Q: The target is the Pdum protein from Lactobacillaceae: MDHLIEQVLTKIRQREHQSFEVDYLDKTLPPDDQVFTDFANVSINNVTINLLIDLYRVDTANDWVHWLLQGISFQVNFTFNISQYMVNFIPKKMLLNWPVKFVVDKGRPVVTFNRKTVSRSDVAALPDKAVLVVTTAQHLTTEATEVSRLKQITIQIRTDEDCIWQK

The starting design is an 89-residue minibinder: NKLSKEEKKEEFKEFVDFMEKLLEEAKKGKDGEEGLRMLFLIFQFLVKMYKDFDEEEKKLLKKLKKKMKEVAKGMGDDFFASMFEMVFN

Computed backbone of the complex, before any changes:
């Protein structure tokens, strides 16, 4: 009992600080799923709108979607590197609830809140230079706006809560 | 390969019993979701690391997987629990 458990736990601990980076390319195969036992941290570059659509719809006919879901089941910490103009196309529920991180511009995290009012303490907890997505139904307090300026946080206003492909 | 076939099979059964006991504790505890996530991770690693399961061992794994799915449904509305149901078969 202790021998088998210890072998599994040792492997889990060994991968914890290991990182793997891969470029997404449409119509290619994802890396071998051995990645998920060797690396707890996986960054994916060149993520496209079409990949996000397939992922949000859980379209496992896309081999990359199937691979990503397997990685999530291994509790891999995924980071999606996206272009700045994709920020408003990410479903808000994906930003809020999915166990993936989105970054732009060499590591500026994309974040949002599910509260009507975004407070000073909310913004103060964000990393400097983050991209904060808000909808027209939300607002920042005066103090939150000032803290965002001090932290160089970009306020990205979303005019459409739901993307046209979101259901 | 120093353990006999029967000794490896017994170690596996003890592992499954251990996992089931931890699963029952996760159902009772206030940090049960975190415990369940760790149990799922241990299960996923076991399945990936050890590929030569006989039919009895496969049956035990299926039974354990089913119990883990039922406990996940009872712990509330977490994205991990929902994704587990979609991916974990």
């Amino acid at each position: 009992m202790d021998h088998l458990i210890e072998q599994v736990l040792t492997k889990i601990r060994q991968r914890e600080h290991q990182s793997f980076e891969v470029d997404y390319l449409d119509k290619t195969l994802p890396p071998d799923d051995q990645v998920f036992t060797d690396f707890a941290n996986v960054s994916i570059n060149n993520v496209t709108i079409n990949l996000l659509i397939d992922l949000y719809r859980v379209d496992t006919a896309n081999d990359w979607v199937h691979w990503l879901l397997q990685g999530i089941s291994f509790q891999v910490n995924f980071t999606f590197n996206i272009s700045q103009y994709m920020v408003n196309f990410i479903p808000k529920k994906m930003l809020l609830n999915w166990p993936v991180k989105f970054v732009v511009d060499k590591g500026r995290p994309v974040v949002t809140f599910n509260r009507k009012t975004v407070s000073r303490s909310d913004v103060a907890a964000l990393p400097d230079k983050a991209v904060l997505v808000v909808t027209t139904a939300q607002h920042l307090t005066t103090e939150a706006t000032e803290v965002s300026r001090l932290k160089q946080i970009t306020i990205q206003i979303r005019t459409d809560e739901d993307c046209i492909w979101q259901k | 390969n120093k353990l006999s076939k029967e000794e490896k099979k017994e170690e596996f059964k003890e592992f499954v019993d251990f996992m089931e006991k931890l699963l029952e504790e996760a159902k009772k505890g206030k940090d049960g979701e975190e415990g369940l996530r760790m149990l799922f991770l241990i299960f996923q690693f076991l399945v990936k690391m050890y590929k030569d399961f006989d039919e009895e061992e496969k049956k035990l794994l299926k039974k354990l997987k089913k119990k883990m799915k039922e406990v996940a449904k009872g712990m509330g509305d977490d994205f991990f629990a929902s994704m587990f149901e979609m991916v974990f078969n």

How does it sit?

A: All structures and binding effects here are computed, not measured. Binder helix 1 lies against target M1, L4 and I5. Helix 2 covers target V8, I12, F74 and their neighbours, while helix 4 meets target L69, I72, W98 and P99.

Q: In binder helix 1, F12 grazes target L4 and E14 touches M1. In helix 2, F45 nestles among target K11, I12, R15, T37 and F74, and Y50 contacts L4 and Q7. Is F12→L, E14→D, F45→R and Y50→R together an improvement?

A: No, it's predicted to be a large step backward. No reliable pose emerges. Charge in F45's largely nonpolar site is a plausible, unisolated cause.

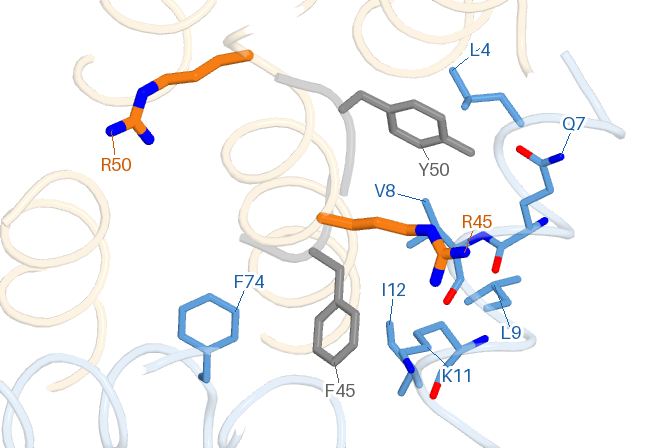
F45→R and Y50→R are overlaid on the earlier pose near target L4, I12 and F74, with old side chains gray, new ones orange and target residues blue. Dashes in these pictures mark polar contacts in a single prediction; the discussion ignores those that don't recur across predictions.

Q: Binder Q44, in helix 2, hydrogen-bonds to target S73 and touches F74. Summarise the consequence of Q44→M with F45→I.

A: Reduced predicted binding. M44 loses the hydrogen bond, and I45 gains target V8 but misses R15 and F74. Either loss could matter.

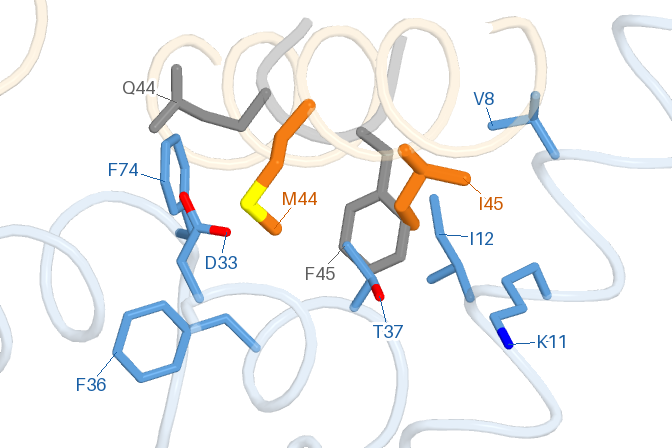
F45→I and Q44→M appear with target I12, T37 and F74.

Q: Binder M83, in helix 4, rests on target L69 and I72. Does M83→V leave affinity intact?

A: Yes, predicted affinity is intact. Valine keeps both contacts and adds target S73, so a smaller hydrophobe apparently suffices. The starting design stays.

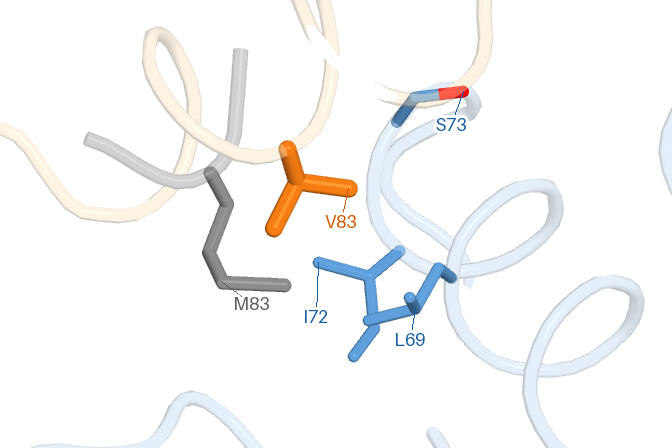
M83→V appears with target L69, I72 and S73.

Q: In helix 2, binder L41 touches target I12, F74 and Q75; in helix 4, M86 touches target V58. Does L41→G with M86→V strengthen binding?

A: Yes, modelled binding strengthens, making this the best design so far. G41 forms a backbone-to-backbone hydrogen bond with target S73, and V86 meets target T60, H66 and L69. Glycine may let the helix approach more closely, though either mutation could be responsible.

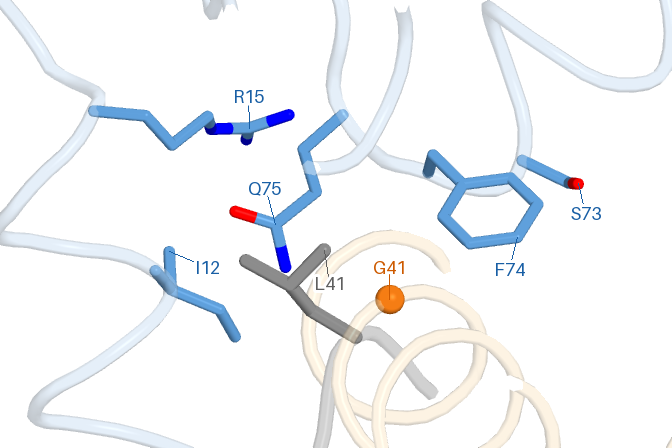
L41→G is shown beside target S73, F74 and Q75.

Q: Binder E14 now lies near like-charged target D2, and F15 contacts D2, L4 and I5. In helix 4, F79 covers target L69, I72, W98 and P99. What do E14→Q, F15→Y, Y50→K and F79→R do to affinity?

A: They lower predicted affinity. Q14 has no stable partner, Y15 keeps only target I5, and K50 only L4. R79 contacts target N97 and W98 but leaves L69, I72 and P99, possibly sacrificing hydrophobic burial.

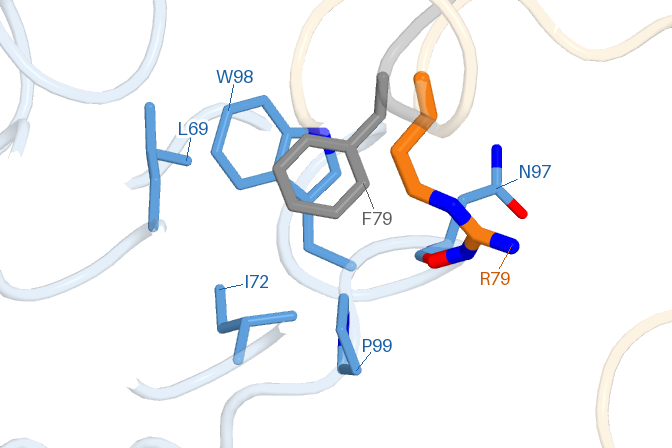
F79→R appears with target L69, I72, N97 and W98.

Q: Binder M38, in helix 2, hydrogen-bonds through its backbone to target Q75. Is M38→R an improvement?

A: Yes, a predicted improvement, and it carries forward. R38 lies against target Q75, while binder R37 gains contact with Q75 and a hydrogen bond to target I72's backbone. The benefit may come partly through this neighbour.

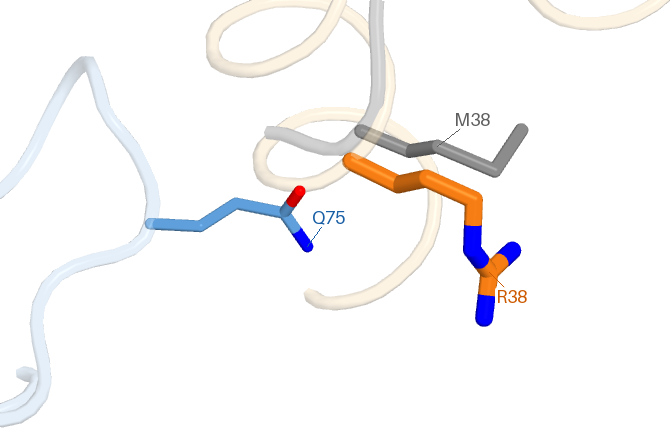
M38→R is shown beside target Q75.

Q: Binder M83 now touches target L69, I72 and S73. What is the consequence of M83→V here?

A: Essentially unaltered computed binding, so M83 stays. Valine only brushes those residues, but binder V86 and V87 gain contacts that may compensate.

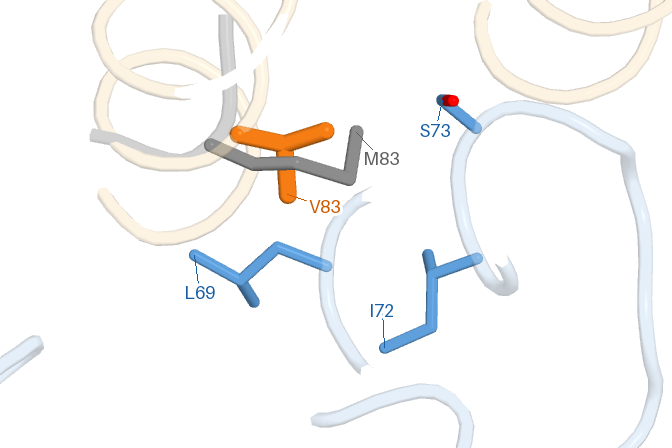
M83→V is drawn with target L69, I72 and S73.

Q: Binder K48, in helix 2, salt-bridges target D33 and touches T37 and F74; S82, in helix 4, grazes target V58. Does K48→R with S82→A preserve affinity?

A: Yes, expected affinity holds, and neither is adopted. R48 keeps the bridge and hydrogen-bonds to target Q34, while A82 rests on target V58. Either positive side chain seems adequate.

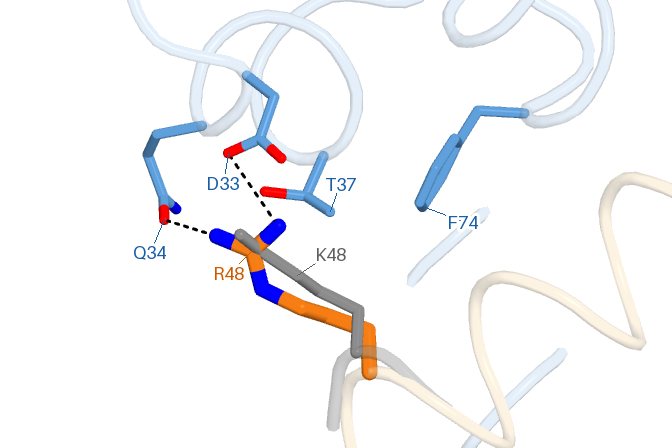
K48→R appears with target D33, Q34 and T37.

Q: Binder F40, in helix 2, touches target S73. Does F40→V strengthen binding?

A: No, modelled binding stays about the same, and F40 remains. Valine makes the same contact, suggesting the ring is dispensable.

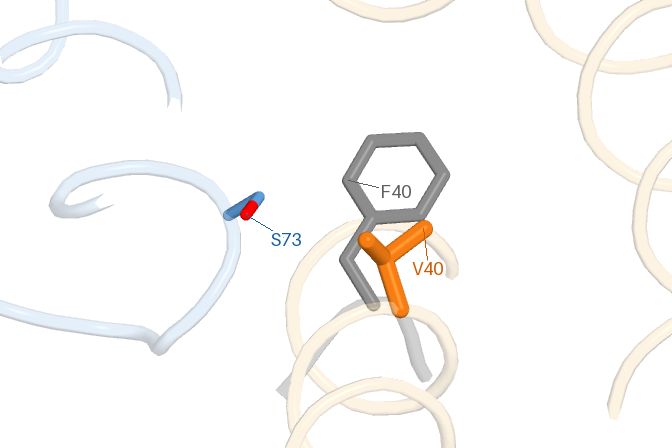
F40→V is shown beside target S73.

Q: Binder Q44 still hydrogen-bonds to target S73. What does Q44→M alone do to affinity?

A: It lowers computed affinity. Methionine retains packing against target S73 and F74 but lacks glutamine's amide, so the hydrogen bond probably matters.

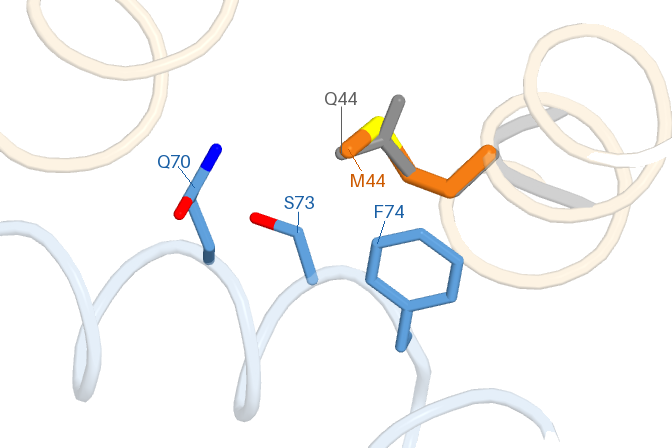
Q44→M appears with target Q70, S73 and F74.

Q: Along helix 2, binder R37 bonds to the backbones of target I72 and V76, I42 touches target L9, and M49 touches target Q7, V8 and K11. Do R37→Y, I42→W, M49→D and S82→R improve on the best design so far?

A: No, the prediction is far worse. W42 adds target V8, D49 salt-bridges target K11, and R82 bonds to target R57's backbone. However, Y37 loses target V76 and P99, and D49 loses Q7 and V8, perhaps outweighing those gains.

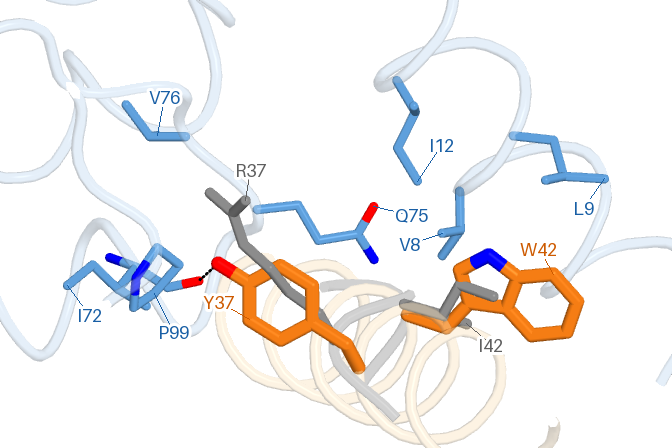
R37→Y and I42→W appear with target L9, I72 and V76.

Q: Binder D77, in a loop, touches target N97. Summarise the effect of D77→Q.

A: Predicted binding is about unchanged, so the mutation isn't kept. Q77 finds no lasting partner, suggesting that contact contributes little.

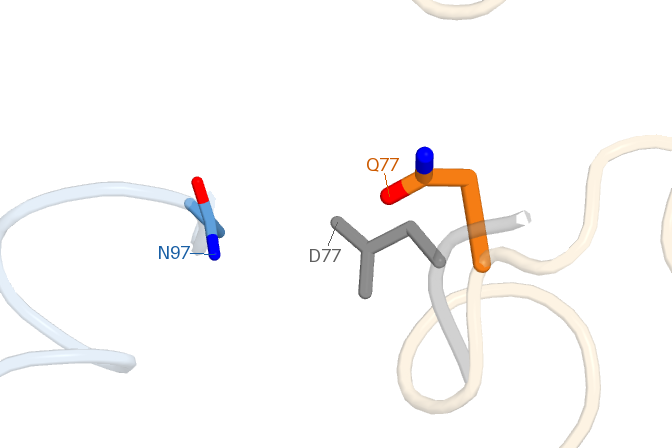
D77→Q is drawn with target N97.

Q: Binder E11, in helix 1, hydrogen-bonds to target L4's backbone. Does E11→L leave affinity intact?

A: No, modelled affinity drops. Leucine touches target D2 instead. Its side chain cannot hydrogen-bond, which may explain the drop.

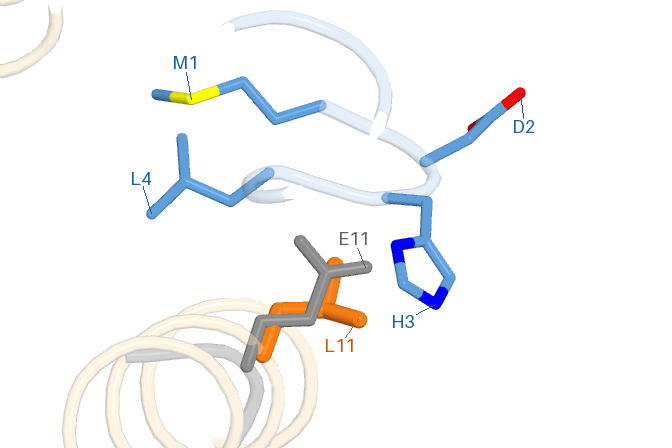
E11→L appears with target D2, H3 and L4.

Q: Binder R37 and R38 both lean on target Q75, with I42 on target L9 and M49 around target V8. Do R37→P, R38→T, I42→W and M49→Y strengthen binding?

A: No, predicted binding gets much weaker. T38 hydrogen-bonds to target Q75 and W42 keeps L9, but P37 loses both bonds to the target backbone, and Y49 retains only target K11. Proline may also distort helix 2.

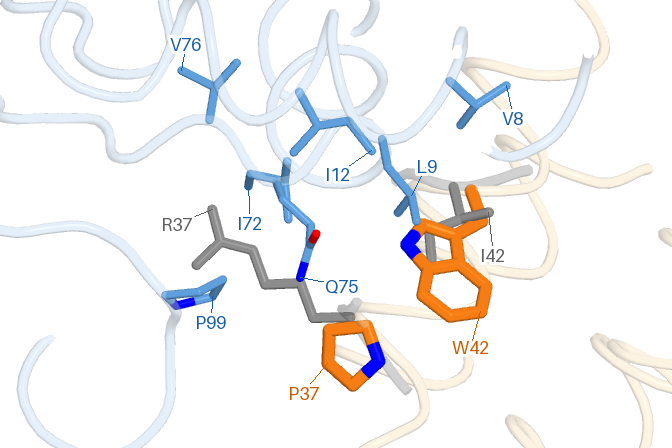
R37→P and I42→W are shown with target L9, Q75 and V76.

Q: Binder F18, in helix 1, touches target I5, and R37 holds the target backbone. What does F18→G with R37→A do to affinity?

A: It lowers expected affinity. G18 makes no stable contact and A37 merely skims target Q75. Lost packing and lost hydrogen bonds could both contribute.

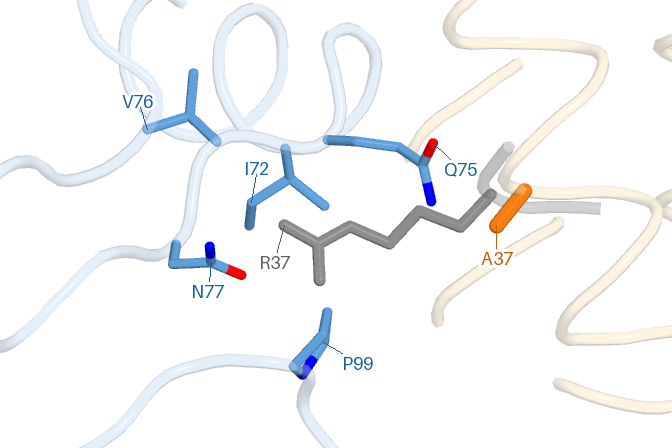
R37→A appears with target I72, Q75 and V76.

Q: Binder M49 contacts target Q7, V8 and K11, Y50 contacts L4 and Q7, and D77 contacts N97. Binder F84, in helix 4, has no steady partner. Are M49→I, Y50→V, D77→S and F84→L an improvement?

A: Yes, a computed improvement, and all four are kept. I49 retains target V8 and K11, V50 retains target L4, and S77 and L84 make no lasting contact. Binder F80 and V87 gain target P99 and S73, respectively. Compact hydrophobes may suit the target's first helix, but the contacts don't clearly explain the gain.

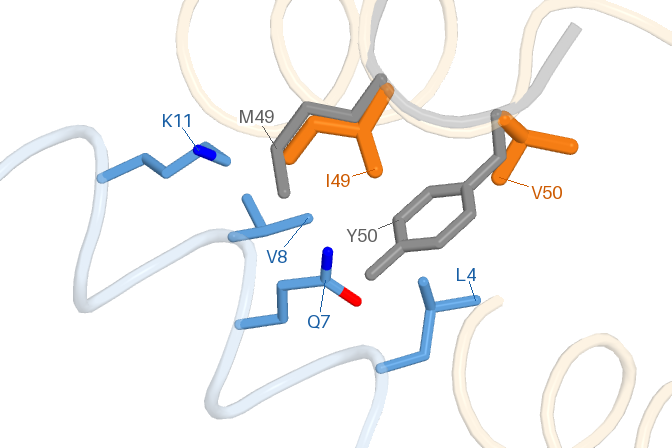
M49→I and Y50→V appear with target L4, Q7, V8 and K11.

Q: Binder F79 still spans target L69, I72, W98 and P99. What is the consequence of F79→L?

A: Reduced predicted binding. Leucine reaches only target W98 and P99, suggesting the larger ring is needed to span this hydrophobic patch.

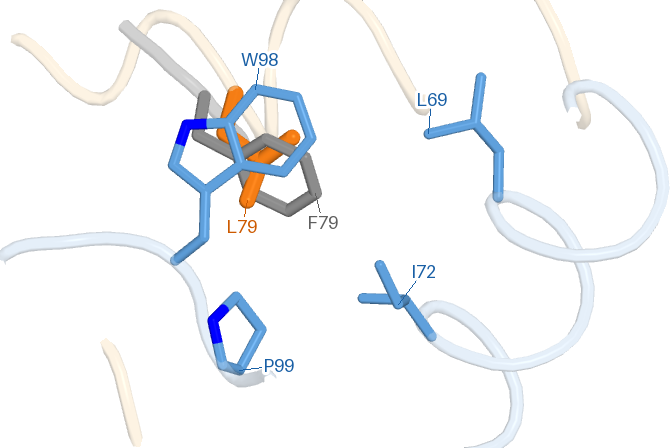
F79→L is shown with target L69, I72, W98 and P99.

Q: Which design is best overall?

A: The one carrying M38→R, L41→G, M49→I, Y50→V, D77→S, F84→L and M86→V, predicted to bind far better than the start: NKLSKEEKKEEFKEFVDFMEKLLEEAKKGKDGEEGLRRLFGIFQFLVKIVKDFDEEEKKLLKKLKKKMKEVAKGMGSDFFASMLEVVFN

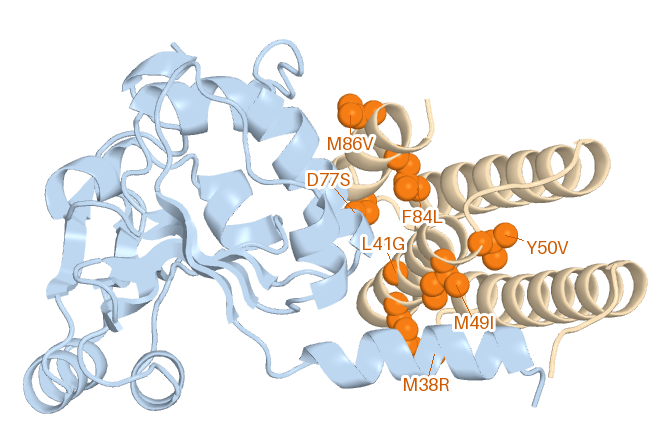
The final complex has the target pale blue, the binder pale orange and side chains differing from the start as orange spheres.

Q: What does this target want from a binder?

A: The predictions favor hydrophobic coverage alongside specific hydrogen bonds. Single mutations support binder F79's ring over target L69 and I72, Q44's amide at target S73, R38 beside target Q75, and glutamate over leucine at binder position 11.

Less directly, combined mutations favor aromatic F45, hydrogen-bonding R37, tiny G41 and compact hydrophobes at binder positions 49, 50 and 86. Binder positions 40, 77 and 83 tolerate the substitutions tried, and 48 accepts lysine or arginine opposite target D33.

The predictions argue against shrinking binder F79 or removing Q44's amide and, more tentatively, against charge at 45, 49, 50 or 79, tryptophan at 42, and replacing R37.